A binder for this site on a bacterial HicA family toxin, from a type II toxin-antitoxin system, had to cover a few exposed nonpolar side chains while accommodating the lysines, arginines, histidines and scattered acids around them. All structures and outcomes described here came from computational prediction, and none was measured.

Target sequence: MTGMPVITSKIMIEFLSSLGFKQKRHKGSHKFFRHPDGRTTTVPDHKGEDLGRGITNKILKDAEVTINDFINWR

Starting 84-residue minibinder: GVSVEKVIRVLESEDPDVEMDEPIEDPKLAEEIIKELIKKYRAIVREMGDFFYLKIKYGNNYLFLLKWKGKYVILVVNDNDEDQ

Folding the sequences together gives this model.
């Protein structure tokens, strides 16, 4: 079992916003997000493609939250 | 193009308009950049299968380097406090 839900960049951006991250800049291939407490991450600027497990995991770890936090937020 | 010297120069720049968002087409160059960045900076590194992620904070600049779908991409952005 993969254990990780399929998450698009759009859904991830909504989740980061709910956590208090703000999109600071967008440059070409990725959007840059910063939380007022100093946490930062990037999200690929893709045309609605699924993020995949690696990208999803790195964003969640950058945001210092778990996959359960995401699931409960939905 | 991308080089170790350019990445360091951009990461350490105090000019907010000096940024980078580029693919690294040569995997050997990408590996050289990764090695030098890990030597020089306190980097967060994550790996999973063919995925690789490296993150560095230097002053108001953030460097993100990742391998995704077989490609290396490097992003260096300035994040000053005026948007807080």
């Amino acid at each position: 079992m993969t254990g990780m839900p399929v998450i698009t960049s759009k859904i991830m951006i909504e989740f980061l916003s709910s956590l208090g991250f703000k999109q600071k800049r967008h440059k070409g291939s990725h959007k840059f997000f910063r939380h007022p407490d100093g946490r930062t991450t990037t999200v690929p600027d893709h045309k609605g493609e699924d993020l995949g497990r690696g990208i999803t995991n790195k964003i969640l770890k950058d945001a210092e939250v778990t996959i359960n936090d995401f699931i409960n937020w939905r | 193009g991308v080089s170790v010297e350019k990445v360091i120069r951009v990461l350490e720049s105090e000019d907010p308009d000096v940024e980078m968002d580029e693919p690294i087409e040569d995997p050997k160059l990408a590996e050289e950049i990764i090695k030098e960045l890990i030597k020089k900076y306190r980097a967060i590194v994550r790996e999973m299968g063919d995925f690789f992620y490296l993150k560095i904070k230097y002053g108001n600049n953030y460097l993100f380097l990742l391998k995704w779908k077989g490609k290396y991409v490097i992003l260096v952005v300035n994040d000053n406090d005026e948007d807080q």

Each mutant was compared with its parent, the best design up to that point. The first changed arginine 46 to phenylalanine in the binder's second strand. The arginine had formed a salt bridge with target Asp62, but also lay against the like-charged Lys58 and Lys61. The mutant ranked far higher and became the parent. Phe46 rested on target Asn57, Lys58 and Lys61, suggesting that covering the lysines' hydrocarbon stems without repulsion outweighed the lost salt bridge.

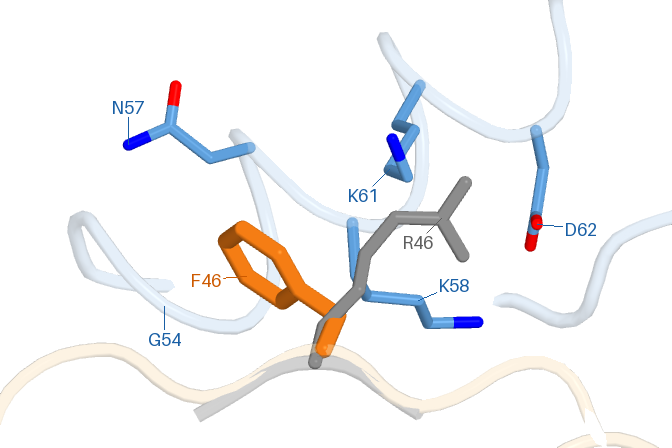
Arginine 46 (old, gray) to phenylalanine (new, orange), with target Lys58, Lys61 and Asp62 in blue. These views use one predicted model apiece and draw its polar contacts as dashes; the text follows the consensus of the predictions, so the two can differ.

Leucine 75 to methionine altered a fifth-strand residue that touched target His30. This edit was far superior by the score and was carried forward. Met75 also touched His30, so the contacts did not explain the gain, although a flexible thioether may fit the ring better.

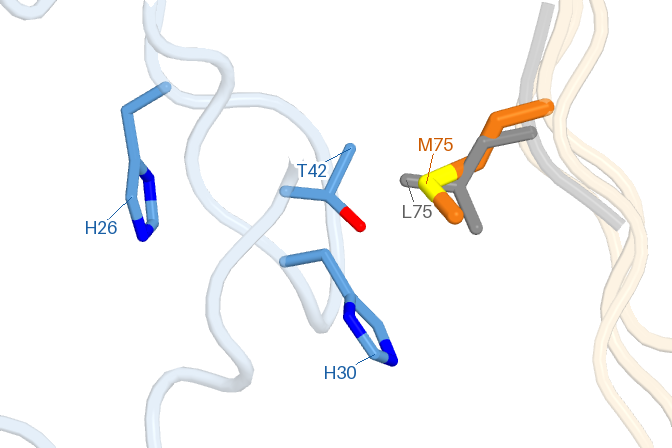
Leucine 75 to methionine, near target His26, His30 and Thr42.

In the first strand, aspartate 21 to histidine replaced a residue lying against target Gly28. The mutant ranked far lower. His21 reached target His30 and hydrogen-bonded to the Lys27 backbone, but binder Lys69 lost its salt bridge to target Glu49. A negative charge probably suited this basic loop better.

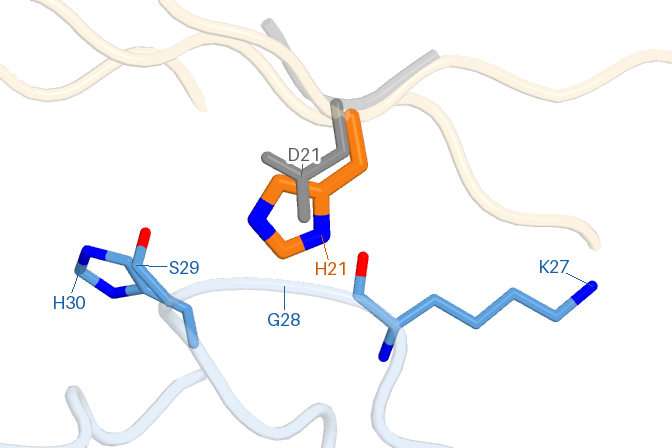
Aspartate 21 to histidine, beside target Lys27, Gly28 and His30.

Phenylalanine 46 to threonine exchanged the ring spanning target Gly54, Asn57, Lys58 and Lys61. By the score, the result was far inferior. Thr46 reached only Lys58 and seemed too short to cover the helix.

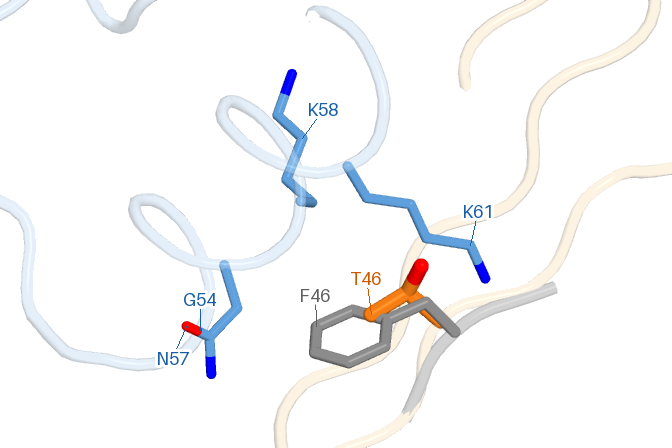
Phenylalanine 46 to threonine, facing target Asn57, Lys58 and Lys61.

Aspartate 79 to histidine changed a loop residue that contacted target Phe32 and formed a salt bridge with Arg34. It ranked lower than the parent. Histidine retained both neighbors without the ion pair, the likely source of the decline.

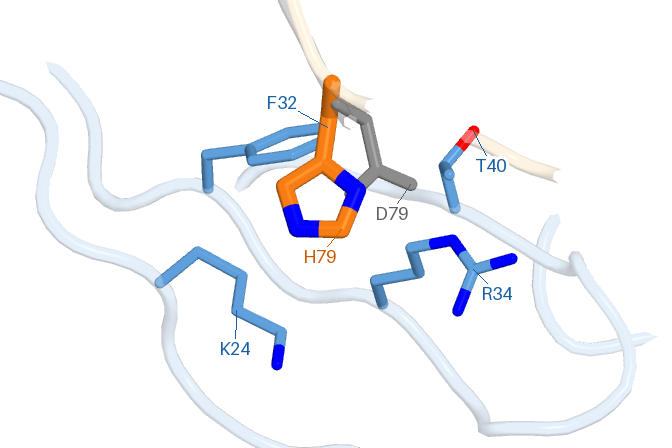
Aspartate 79 to histidine, with target Phe32 and Arg34.

Phenylalanine 51 to tyrosine was combined with methionine 75 to leucine. Phe51, in the third strand, had sat against target Gly54, Ile55 and Lys58, and Met75 against His30. The pair was inferior by the score. Tyr51 kept only Gly54, while Leu75 touched target His30 and Thr42. Undoing the favorable methionine edit plausibly contributed, but this mutant did not separate the effects.

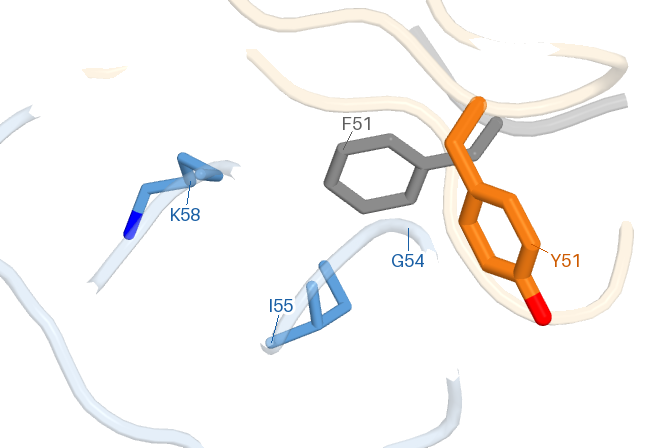
Phenylalanine 51 to tyrosine, near target Gly54, Ile55 and Lys58.

Another mutant joined aspartate 21 to asparagine with aspartate 79 to leucine. The former acid had touched target Gly28, and the latter Phe32 and Arg34. It ranked far lower. Asn21 hydrogen-bonded to the target backbone at Lys27 and His30, and Leu79 kept its neighbors without the salt bridge. Neutralizing acids near a basic surface was probably costly, though neither edit was isolated.

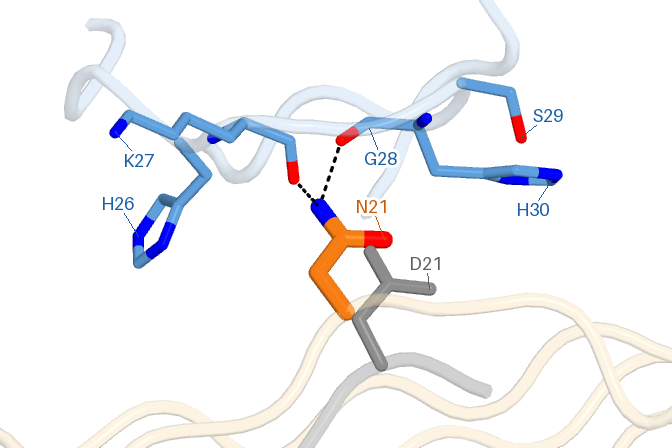
Aspartate 21 to asparagine, beside target Lys27 and His30.

Lysine 55 to asparagine edited a third-strand residue that paired with target Asp62 and hydrogen-bonded to the side chain and backbone of Thr40. The score placed it far below the parent. The complex could not be modelled reliably; presumably a short, neutral amide could not bridge the target's strand and helix.

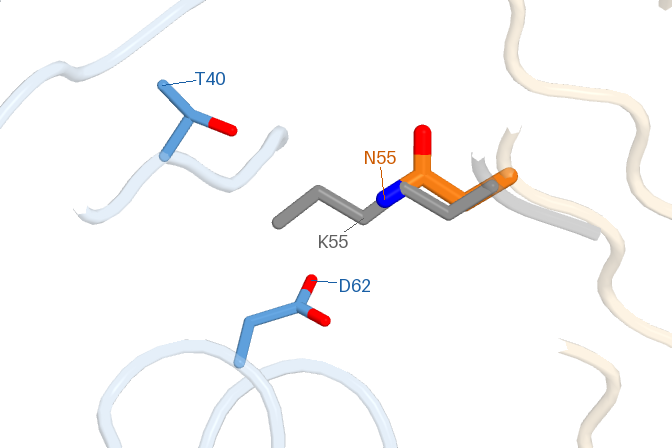
Lysine 55 to asparagine, with target Thr40 and Asp62.

Phenylalanine 64 to isoleucine came with glutamate 82 to tyrosine. Phe64, in the fourth strand, had covered target Phe32, Thr41 and Thr42, whereas Glu82, in a loop, had no consistent partner. This combination was far inferior by the score. Ile64 retained only Phe32, Tyr82 met target Lys24 and Arg34, and binder Tyr53 lost its hydrogen bond to target Asp62. Removing the ring may have unsettled nearby contacts, but either edit could have been responsible.

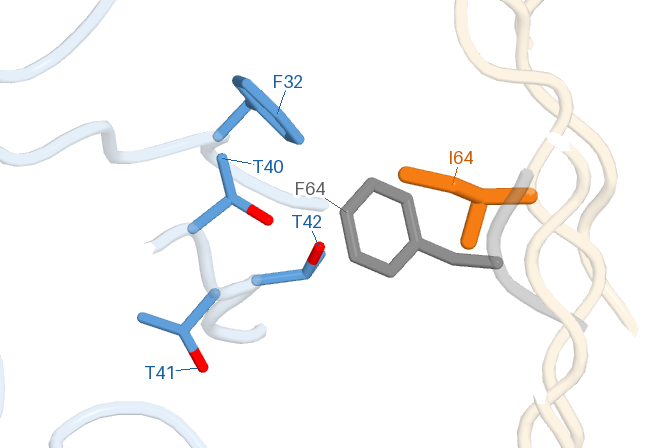
Phenylalanine 64 to isoleucine, over target Phe32, Thr41 and Thr42.

Phenylalanine 51 to tyrosine was then made alone, at the contact with target Gly54, Ile55 and Lys58. It ranked far lower. The partners were unchanged and offered no explanation, although a hydroxyl may be hard to accommodate so close to the helix.

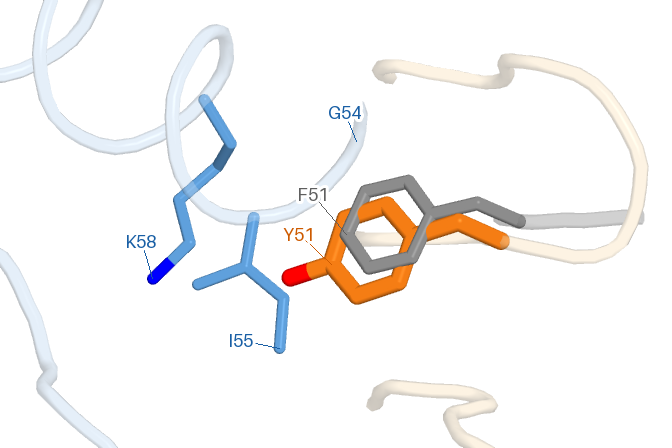
Phenylalanine 51 to tyrosine, facing target Gly54, Ile55 and Lys58.

Lysine 55 to phenylalanine put a ring where the amine had engaged target Thr40 and Asp62. The mutant proved far inferior by the score, and its placement on the target was uncertain. Together with the asparagine result, this pointed to a need for a long, positively charged hydrogen-bond donor.

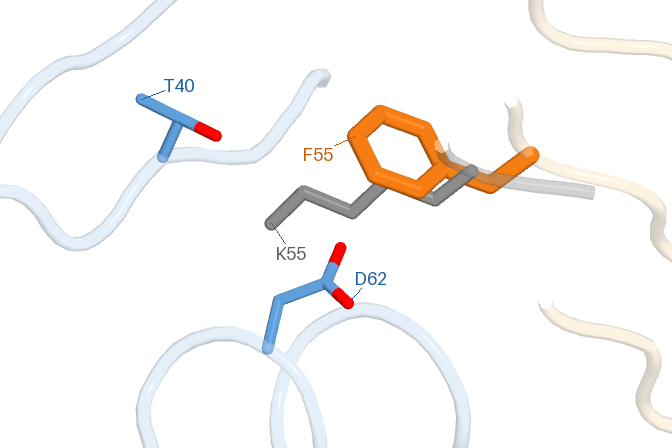
Lysine 55 to phenylalanine, near target Thr40 and Asp62.

Methionine 75 to histidine changed the side chain resting on target His30. A lower rank followed. The contact persisted, leaving the cause unclear, but histidine, like leucine, may have conformed less well than methionine.

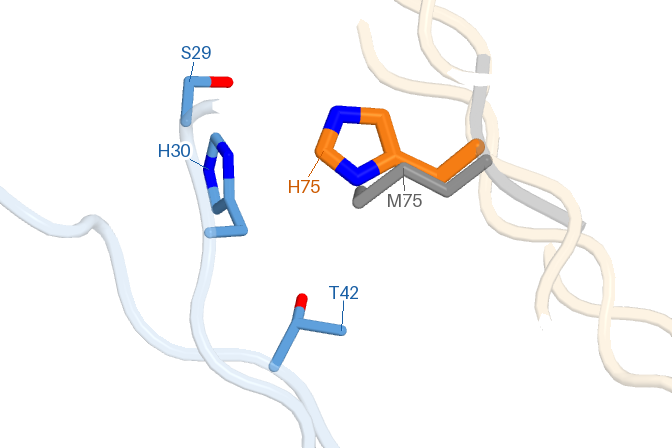
Methionine 75 to histidine, beside target His30 and Thr42.

Leucine 66 to tryptophan enlarged a fourth-strand residue that also touched target His30. It was inferior by the score. Trp66 kept that contact, and binder Asp21 gained hydrogen bonds to target His30. These contacts did not account for the decline; crowding by the indole was one possibility.

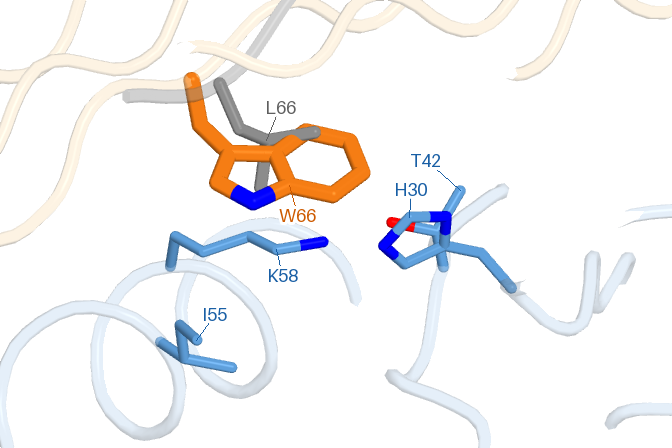
Leucine 66 to tryptophan, with target His30, Thr42 and Ile55.

Phenylalanine 51 to tyrosine was also paired with tryptophan 68 to tyrosine. Phe51 had lain along target Gly54, Ile55 and Lys58, and Trp68, in the fourth strand, against Pro44, His46 and Ile55. The mutant ranked far lower and gave no dependable model of the complex. Because Tyr51 alone had caused a large decline, the effect of Tyr68 remained unknown.

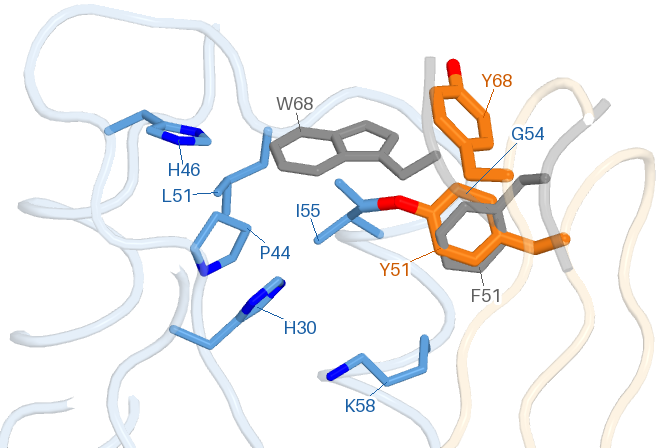
Tryptophan 68 to tyrosine and phenylalanine 51 to tyrosine, around target Pro44, His46 and Ile55.

Aspartate 21 to glutamate accompanied phenylalanine 51 to leucine, altering contacts with target Gly28 and with Gly54, Ile55 and Lys58, respectively. Together they ranked lower. Glu21 hydrogen-bonded to target His26, Ser29 and His30, but Leu51 missed Lys58, and binder Lys69 lost its salt bridge. Reduced helix coverage may have outweighed the new bonds, though the edits were not tested separately.

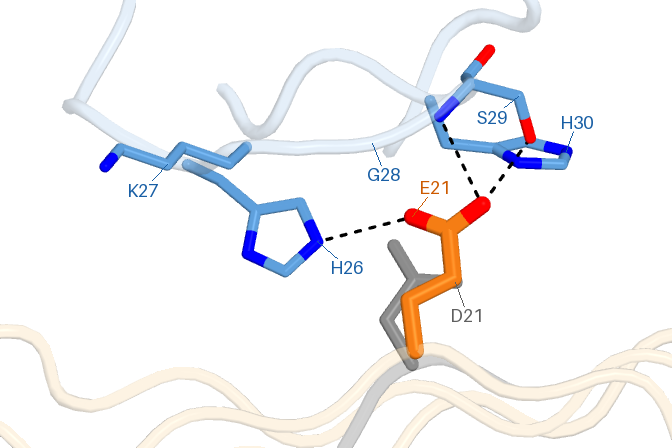
Aspartate 21 to glutamate, near target His26, Ser29 and His30.

Phenylalanine 64 to tyrosine added a hydroxyl to the ring covering target Phe32, Thr41 and Thr42. By the score it was far inferior. Tyr64 hydrogen-bonded to target Thr40 and no longer touched Thr41. The new bond probably did not repay the cost of removing the hydroxyl from water.

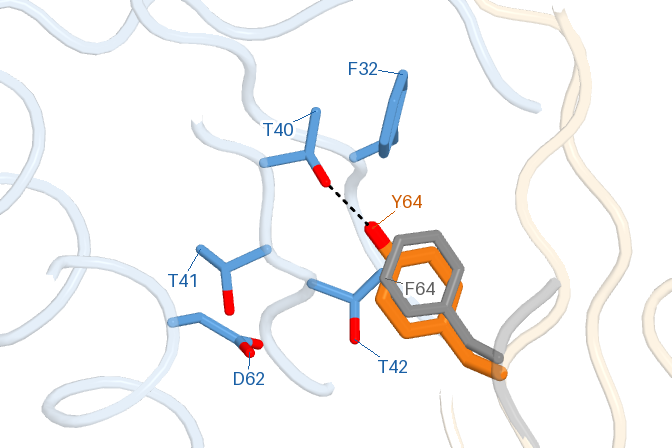
Phenylalanine 64 to tyrosine, over target Phe32, Thr40 and Thr42.

Tyrosine 62 to tryptophan was made with asparagine 78 to isoleucine. Tyr62, in the fourth strand, had touched target Thr40, while Asn78, in the fifth, made no lasting target contact. This mutant ranked higher, and both edits were kept. Trp62 covered target Phe32 as well as Thr40, binder Lys55 settled against target Asp62, and Ile78 still lacked a steady partner. Broader aromatic packing was a plausible cause, but isoleucine's preference for strands could also have contributed.

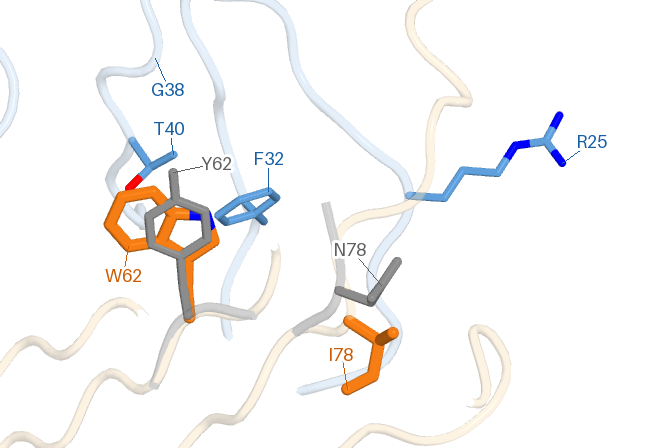
Tyrosine 62 to tryptophan and asparagine 78 to isoleucine, with target Phe32 and Thr40.

The best design thus carried Phe46, Trp62, Met75 and Ile78. It ranked far higher than the start, and its interface was predicted with confidence.

Final sequence: GVSVEKVIRVLESEDPDVEMDEPIEDPKLAEEIIKELIKKYRAIVFEMGDFFYLKIKYGNNWLFLLKWKGKYVIMVVIDNDEDQ

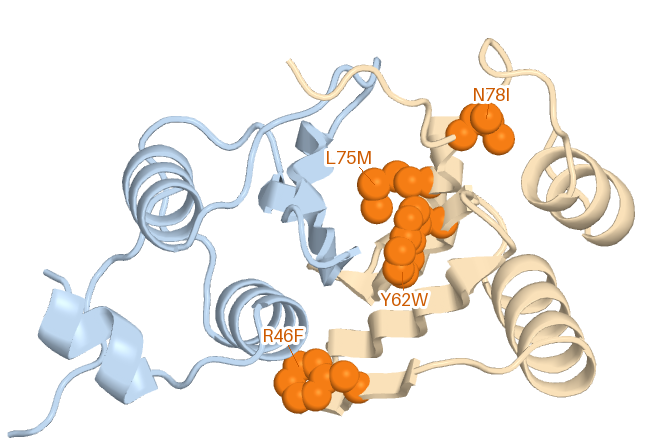
The final complex, with the target pale blue, the binder pale orange and side chains differing from the start as orange spheres.

Overall, the predictions favored an aromatic binder sheet with a few well-placed charges. Phe46 and Phe51 covered the target helix, Trp62 and Phe64 the strands around target Phe32, and Trp68 the patch at target Pro44, although neither tryptophan was tested in isolation. Flexible Met75 was preferred against target His30. Binder Lys55 and Tyr53 engaged target Asp62, with the lysine also bonding to Thr40, while binder Asp21 and Asp79 faced the target's basic loop and Arg34. The predictions disfavored arginine or a small side chain at binder position 46, ring hydroxyls at 51 and 64, extra bulk at 66, and loss of charge at 21, 55 or 79, even where a replacement formed new hydrogen bonds.